Side-chain swaps in a minibinder against a Corynebacterium winged helix-turn-helix regulator

The binder covered an exposed β-strand of the target, the loop leading into it and nearby helical surface, an area offering backbone hydrogen bonds, hydrophobic side chains and several acidic groups. The target was a winged helix-turn-helix transcriptional regulator from Corynebacterium, possibly one domain of it. All structures and outcomes here were computed, so experiments might show different effects on binding.

Target sequence: MPHSTPTTAELAARLTALEERVSELEHGATTEKTIDAAAAGTVHFSGEVALPMGEVKYQWVRPVDLLIETAWEDSFSRISALAHPLRAQILRHLLRQAASVAELVSAEVVSSAGTAYHHISALETAGWVVKQRGVYSIPPARIVPLLCLIACGENH

Starting binder sequence: VKLEELTIDPDIPDDVVDEFLAEVRAALAELAKLKDYDARITASLERLGDNTYLGTMNVRFVRKSDGRKYFQSQRLEITYPPPPN

Here is the predicted structure of the unmutated complex.
Amino acid sequence: MPHSTPTTAELAARLTALEERVSELEHGATTEKTIDAAAAGTVHFSGEVALPMGEVKYQWVRPVDLLIETAWEDSFSRISALAHPLRAQILRHLLRQAASVAELVSAEVVSSAGTAYHHISALETAGWVVKQRGVYSIPPARIVPLLCLIACGENH
Amino acid sequence: VKLEELTIDPDIPDDVVDEFLAEVRAALAELAKLKDYDARITASLERLGDNTYLGTMNVRFVRKSDGRKYFQSQRLEITYPPPPN
């Protein structure tokens, strides 16, 4: 019984198996991909960022169906808090080092403590900064998302 | 939404634990808004080295209307500079 030539179905099965092995090598986990096979896909973003205050490696994977089905008002509110030149300067400083309001004024990032409190309160409410013992910093979980938003806003 | 598992390695600084737990709470709050889904979270905070920590949140969803399954993942590895001596 000479059957040395594979059928189309056998070739398709082999291709599917190879694609799964490649995916395993790329992502390291087979079950996550199989669970999402019928979905509208996923959004992935990641980053490896070395800053004076430390290094972060971040990866976020989110199903497209869930992104589309959530209300975007809260997301846009948090994003819109970034859309101010002075807040950008505050965040740029905090990427280098955590700072108190007095330190931001002393470093001339802001002209006065009153101006600093106004802008940094908006950033804190939106979750871009946190305060501990009078010192503000960017939460590690927000560093890569922040930089991704800056990168997405670039003119290509 | 259910938190099925939360594990935290020993000897992790309180600040790192607190930030991780804040992220878990935020995830639970956001997932609770998805009334058309059953969501289950597994979260872990691991110490990988003297100054290196890994926080992971994995979420499995089942859409109530048709039983379709989804997976969401967040992974954050932080390496802090060594303390001054």
């Amino acid at each position: 019984m000479p059957h040395s030539t594979p059928t189309t179905a056998e070739l398709a099965a082999r291709l599917t198996a190879l694609e799964e092995r490649v995916s395993e090598l790329e992502h390291g986990a087979t079950t996550e991909k199989t669970i999402d096979a019928a979905a509208a896909g996923t959004v992935h973003f990641s980053g490896e960022v070395a800053l004076p205050m430390g290094e972060v490696k971040y990866q976020w994977v989110r199903p497209v169906d869930l992104l589309i089905e959530t209300a975007w008002e809260d997301s846009f509110s948090r994003i819109s808090a970034l859309a101010h030149p002075l807040r950008a300067q505050i965040l740029r400083h905090l990427l280098r080092q955590a700072a108190s309001v007095a330190e931001l004024v002393s470093a001339e990032v802001v002209s006065s403590a009153g101006t600093a409190y106004h802008h940094i309160s908006a950033l804190e409410t939106a979750g871009w900064v946190v305060k501990q013992r009078g010192v503000y910093s960017i939460p590690p979980a927000r560093i890569v998302p922040l930089l991704c938003l800056i990168a997405c806003g670039e003119n290509h | 939404v259910k938190l099925e598992e939360l594990t935290i390695d020993p000897d992790i600084p309180d600040d790192v634990v607190d930030e991780f737990l804040a992220e878990v709470r935020a995830a639970l709050a956001e997932l609770a808004k998805l009334k058309d889904y059953d969501a289950r979270i597994t979260a872990s905070l691991e110490r990988l080295g003297d100054n290196t920590y890994l926080g992971t949140m994995n979420v499995r969803f089942v859409r109530k209307s048709d039983g379709r399954k989804y997976f969401q993942s967040q992974r954050l590895e932080i390496t802090y500079p060594p303390p001054p001596n």

In the starting model, the fourth strand of the 85-residue binder paired with the target strand, with Ser73, Arg75, Glu77 and Thr79 bonding through their backbones to target Val61, Gln59, Lys57 and Glu55, respectively. Binder Leu76 and Ile78 lay against a hydrophobic patch around target Val56 and Pro140, while binder Tyr37, Phe61 and Tyr70 gathered around target Leu66. Each trial was compared with the reference, the best design up to that point, which was initially the starting binder.

Trial 1 swapped glutamate 19 to aspartate in the binder's first helix, and predicted binding was steady. The glutamate had only grazed target Pro139, and the shorter aspartate made no lasting contact, so there was probably little to lose. Binder Leu34 also came to rest against target Thr70. The swap was not retained.

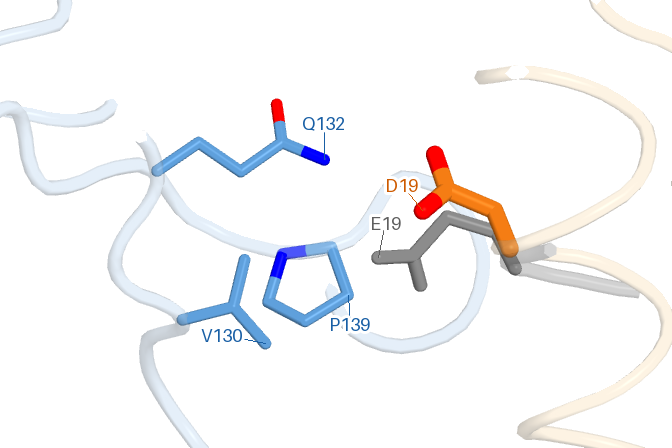
Glutamate 19 to aspartate near target Gln132 and Pro139, with the old side chain gray, the new one orange and target residues blue. The close-ups each come from a single predicted structure, whose polar contacts are dashed; only those that persist from model to model count as bonds in the text.

Trial 2 changed tyrosine 70 to phenylalanine in a binder loop, which in the model left the binder no better or worse at binding. The tyrosine had rested on target Pro63, Asp65 and Leu66 and hydrogen-bonded to Asp65. Phenylalanine, lacking the hydroxyl, lost that bond and the Leu66 contact but still lay against Pro63 and Asp65, suggesting that the hydroxyl was dispensable. The reference kept its tyrosine.

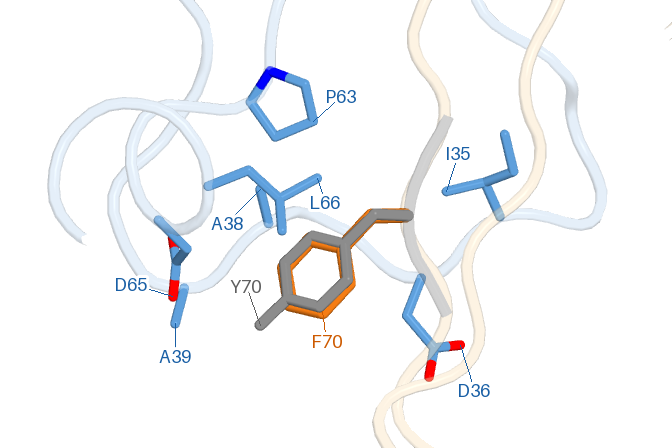
Tyrosine 70 to phenylalanine beside target Pro63, Asp65 and Leu66.

In trial 3, the proline 81 to glutamate variant was predicted to perform on par with the reference. In the loop after the binder's fourth strand, proline had leaned on target Met53. Glutamate has the backbone NH that proline lacks, and it replaced that packing with a backbone hydrogen bond to Met53. The gain and loss may have cancelled, and the reference stood.

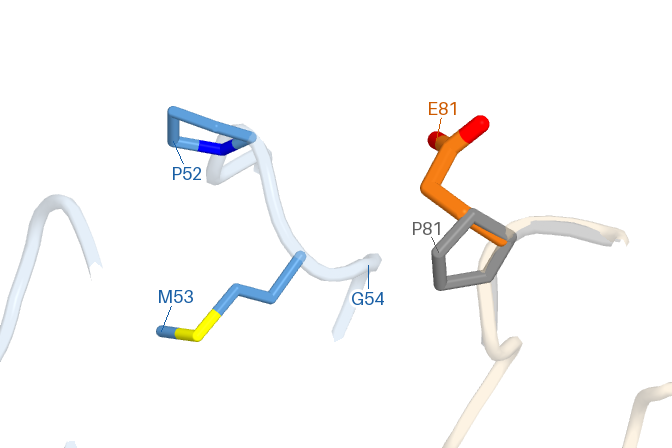
Proline 81 to glutamate beside target Pro52, Met53 and Gly54.

Trial 4 combined glutamate 19 to aspartate with phenylalanine 71 to tyrosine, and the modelled result looked like a wash. The binder shifted on the target, and position 19 exchanged a faint contact with target Pro139 for one with Gln132. In the loop before the fourth strand, position 71 lost a backbone hydrogen bond to target Asp36 and only brushed Pro63. Neither side chain appeared to bear much of the interface, and neither swap was kept.

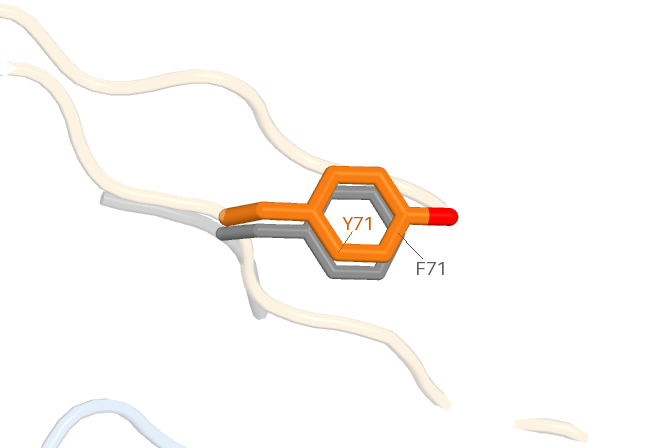
Phenylalanine 71 to tyrosine, with the old binder laid onto the new pose and no target residue close enough to draw.

With glutamate 19 to methionine and glutamate 30 to proline in trial 5, engagement with the target was expected to be preserved. Methionine settled against target Pro140, and proline removed a negative charge near target Asp74. Both changes seemed chemically favorable, but proline can strain a helix, and binder Gln74 lost its contacts with target Tyr58 as hydrogen bonds to target Arg62 rearranged. These effects may have offset one another, and the pair was set aside.

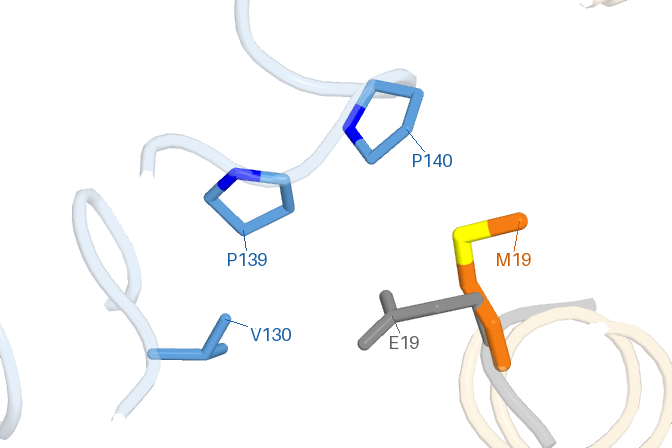
Glutamate 19 to methionine near target Val130, Pro139 and Pro140.

For serine 73 to leucine in trial 6, computed binding was level with the reference. This strand position kept its backbone pairing with target Val61, and the larger side chain added packing against Gln59 and Val61. The extra contact brought no clear benefit, consistent with a position that contributed mainly through its backbone. Serine was retained.

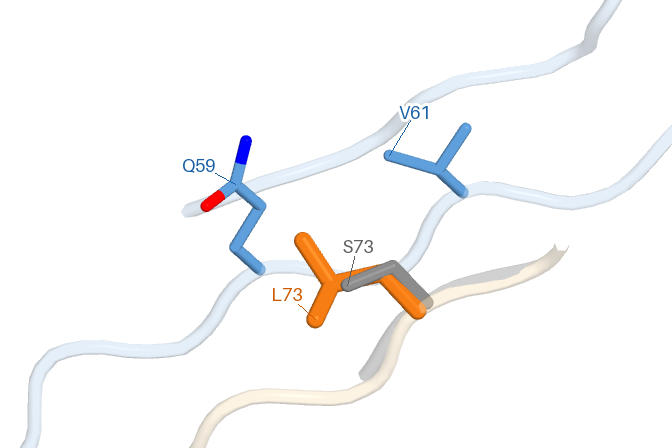
Serine 73 to leucine beside target Gln59 and Val61.

Trial 7 introduced lysine 69 to glutamate and leucine 76 to phenylalanine, which left the modelled binder far worse at binding. Loop position 69 had no stable target contact in either form. Leu76, in the paired strand, had fitted among target Val56, Tyr58, Pro140 and Ala141, whereas phenylalanine reached only Tyr58 and Ala141. A rigid ring may have suited this patch poorly, although the charge reversal at 69 could also have contributed. Binder Lys33 additionally ended up near the like-charged target Arg78. Both swaps were discarded.

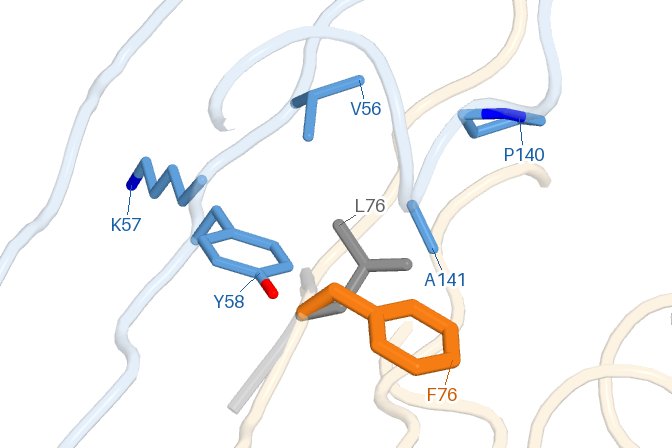
Leucine 76 to phenylalanine among target Val56, Tyr58, Pro140 and Ala141.

In trial 8, the glutamate 23 to aspartate variant matched the reference in the predictions. Shortening this helix side chain reduced its packing on target Ala141 to a light touch, while binder Phe71 picked up contact with target Ile35. Any cost at Ala141 was apparently small or compensated, and the reference was unchanged.

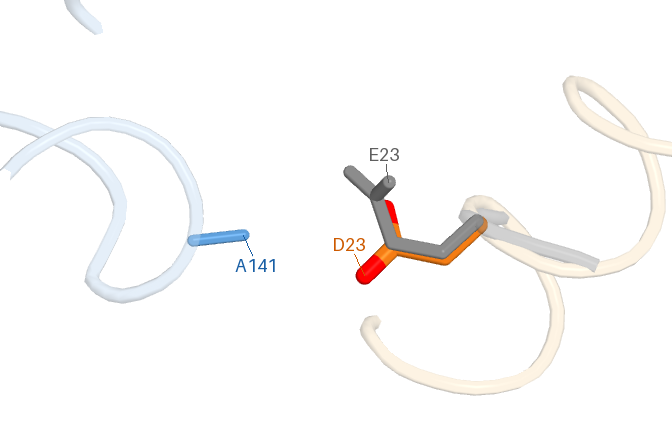
Glutamate 23 to aspartate near target Ala141, with the old binder laid onto the new pose.

The trial 9 mutant, carrying lysine 69 to methionine and phenylalanine 71 to leucine, looked like neither a gain nor a loss in the model. Methionine skimmed target Ala37 where lysine had made no regular contact. Position 71 again gave up its backbone bond to target Asp36 for a marginal contact with Pro63. This part of the loop seemed tolerant of aliphatic side chains, but the swaps were not carried forward.

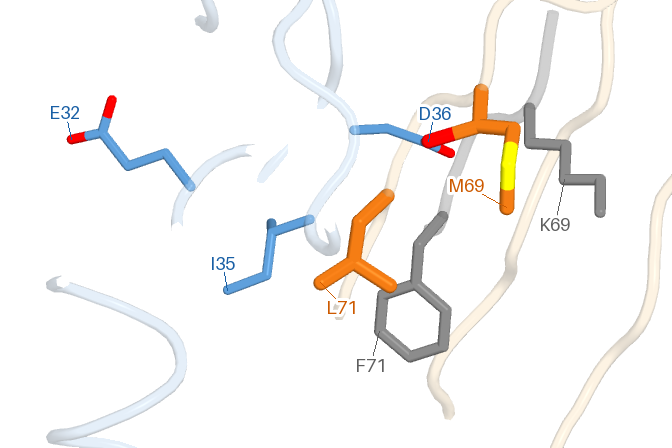
Phenylalanine 71 to leucine and lysine 69 to methionine near target Glu32, Ile35 and Asp36.

When the binder took on glutamate 19 to alanine and arginine 75 to isoleucine in trial 10, its predicted engagement was maintained. Alanine lost the slight contact with target Pro139. Isoleucine, a branched residue well suited to strands, kept the backbone bond that arginine had made to target Gln59. That bond needs no particular side chain, which probably explained the tolerance. The reference remained in place.

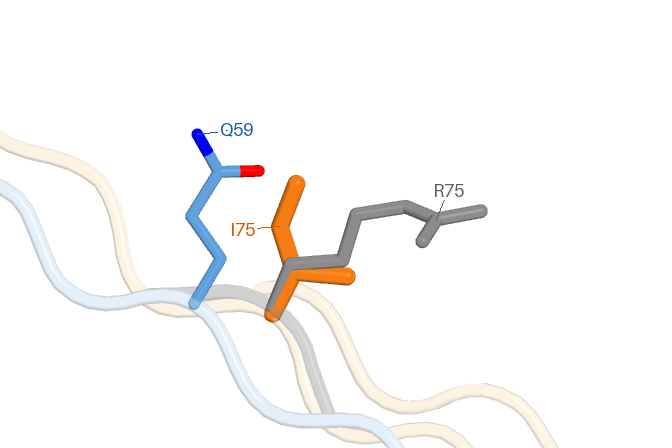
Arginine 75 to isoleucine opposite target Gln59.

For glutamate 19 to leucine in trial 11, predicted binding held steady. The pose moved, and leucine grazed target Pro140 instead of Pro139. With acidic, small and hydrophobic replacements all having given similar results, alone or in pairs, position 19 appeared peripheral. The swap was dropped.

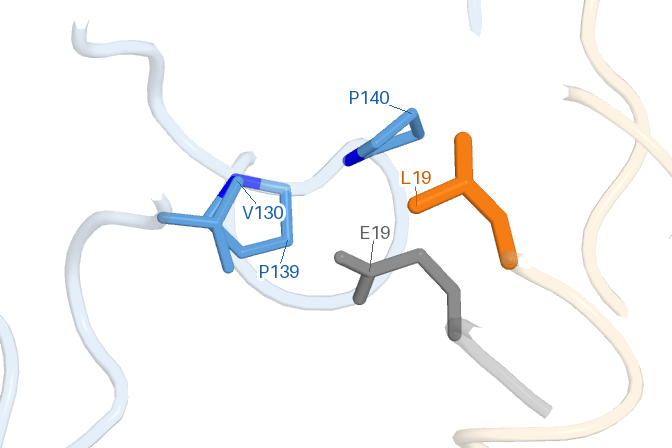
Glutamate 19 to leucine near target Val130, Pro139 and Pro140.

Trial 12 paired isoleucine 78 to valine with proline 81 to asparagine, and in the model this left the binder better at binding. Valine kept isoleucine's contacts with target Val56 and Pro140, although binder Leu76 lost touch with Val56. Where proline had simply rested on target Met53, asparagine paired with the Met53 backbone, hydrogen-bonded to the backbone of Pro52 and packed against Met53 and Gly54. Glutamate had formed the Met53 bond without benefit, so the additional contacts of the short amide offered a plausible explanation, though the two swaps were not tested separately. Both entered the new reference.

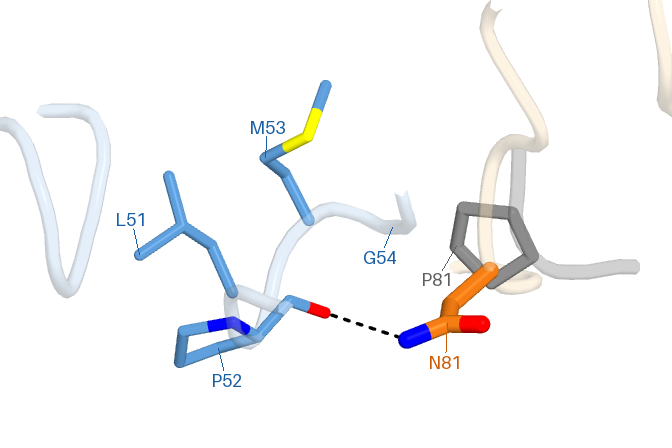
Proline 81 to asparagine beside target Leu51, Pro52, Met53 and Gly54.

In trial 13, the phenylalanine 71 to tyrosine variant was computed to perform about as well as this reference. Both rings made only glancing contact with target Pro63, and the added hydroxyl found no steady partner on the target. Phenylalanine stayed.

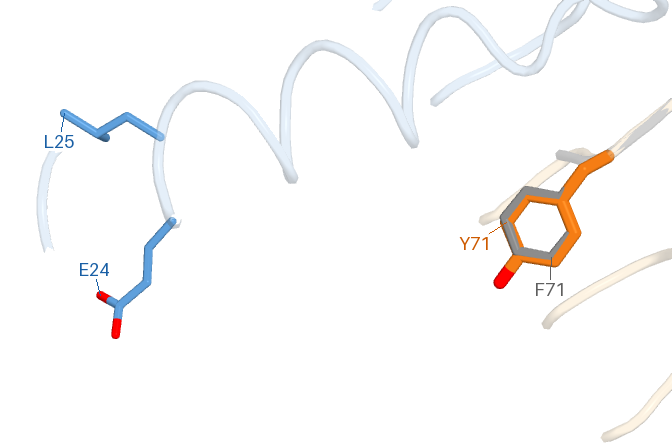
Phenylalanine 71 to tyrosine, shown with target Glu24 and Leu25.

Trial 14 made two swaps in the fourth strand, glutamine 74 to methionine and tyrosine 80 to valine, and the prediction looked like a step backward. Methionine kept glutamine's contact with target Tyr58 and added Trp60. However, tyrosine had lain against target Met53, and the smaller valine scarcely reached Met53 and Gly54. The pose shifted, and binder Val78 left target Val56. Loss of the broad ring against methionine was one possible cause, but neither swap was isolated, and both were rejected.

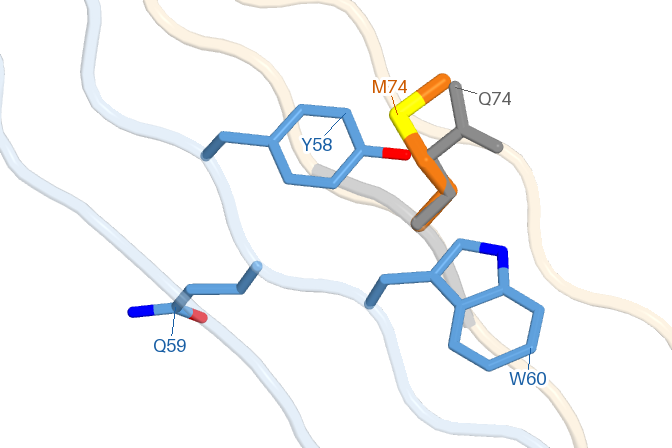
Glutamine 74 to methionine near target Tyr58, Gln59 and Trp60, with the old binder laid onto the new pose.

With proline 83 to glutamate in trial 15, engagement was expected to remain as it was. Neither residue made a consistent target contact from the loop near the binder's C-terminus, so the new charge probably had little to act on. The reference was retained.

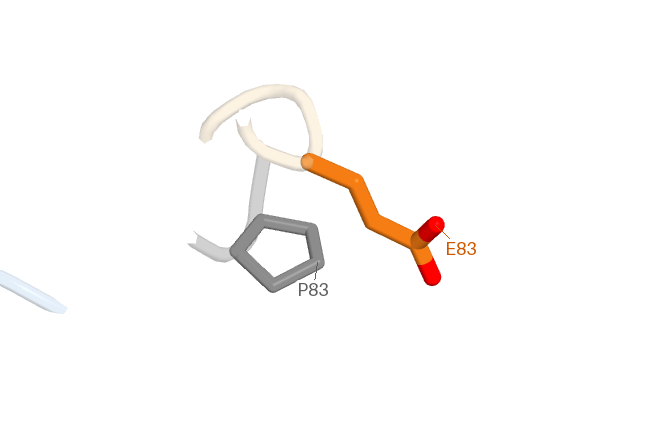
Proline 83 to glutamate, with no target residue close enough to draw.

For phenylalanine 61 to proline in trial 16, predicted binding was higher. Both residues packed against target Leu66 from the binder's third strand, but the pose shifted with the compact proline. Binder Leu34 gained contact with target Glu69, while binder Asp36 came near that same negative charge. Binder Gln74 and Val78 lost contact with target Tyr58 and Val56, respectively. These mixed changes did not clearly explain the gain, which may have come from how the binder was seated overall. The swap was carried into the reference.

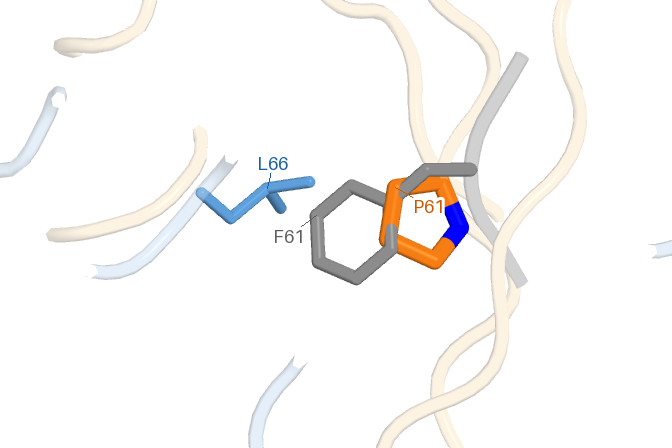
Phenylalanine 61 to proline beside target Leu66, with the old binder laid onto the new pose.

Trial 17 swapped aspartate 15 to leucine in the first helix, leaving the modelled binder neither stronger nor weaker at binding. The pose shifted, and leucine packed against target Gln132, which aspartate had only brushed. A hydrophobic contact with this polar side chain apparently added little, and the swap was not kept.

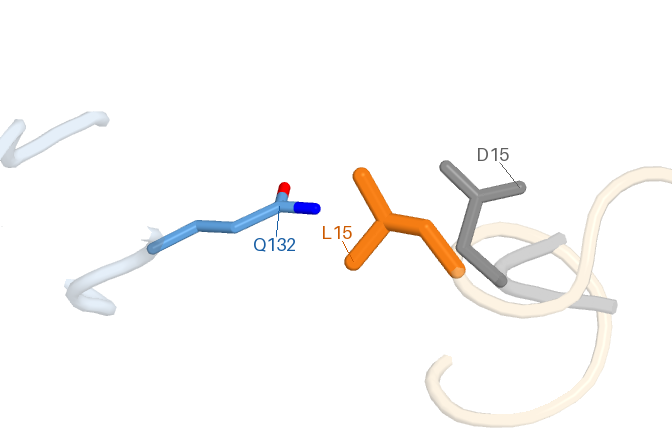
Aspartate 15 to leucine beside target Gln132.

The best design was the one from trial 16, carrying phenylalanine 61 to proline, isoleucine 78 to valine and proline 81 to asparagine. It was predicted to bind far better than the starting binder, and its interface was modelled with confidence.

Final binder sequence: VKLEELTIDPDIPDDVVDEFLAEVRAALAELAKLKDYDARITASLERLGDNTYLGTMNVRPVRKSDGRKYFQSQRLEVTYNPPPN

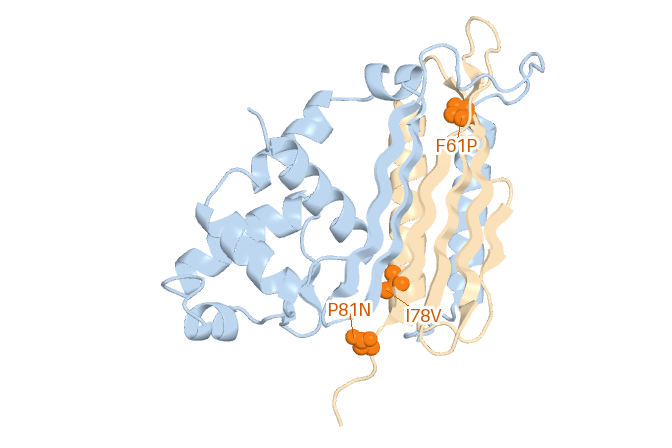
The final complex, with the target pale blue, the binder pale orange and the side chains that differ from the start as orange spheres.

Overall, the predictions favored a binder strand paired with the target backbone through positions 73, 75, 77 and 79, with side-chain latitude at 73 and 75. They favored aliphatic residues at 76 and 78 against target Pro140 and its surroundings, tyrosine at 80 against Met53, and, alongside valine at 78, asparagine at 81 to bond with the backbone of target Pro52 and Met53. Around target Leu66, proline was preferred to phenylalanine at 61, accompanied by binder Leu34, Tyr37 and a ring at 70 that did not need its hydroxyl. Binder Glu30, Lys33, Arg63, Arg68 and Glu77 formed salt bridges in the final model with target Arg62, Asp74, Asp65, Asp36 and Lys57, respectively, though their individual value was not established. Swaps at 15, 19, 23, 71 and 83 offered little. The combinations to avoid, according to the predictions, were methionine at 74 with valine at 80 and, above all, glutamate at 69 with phenylalanine at 76.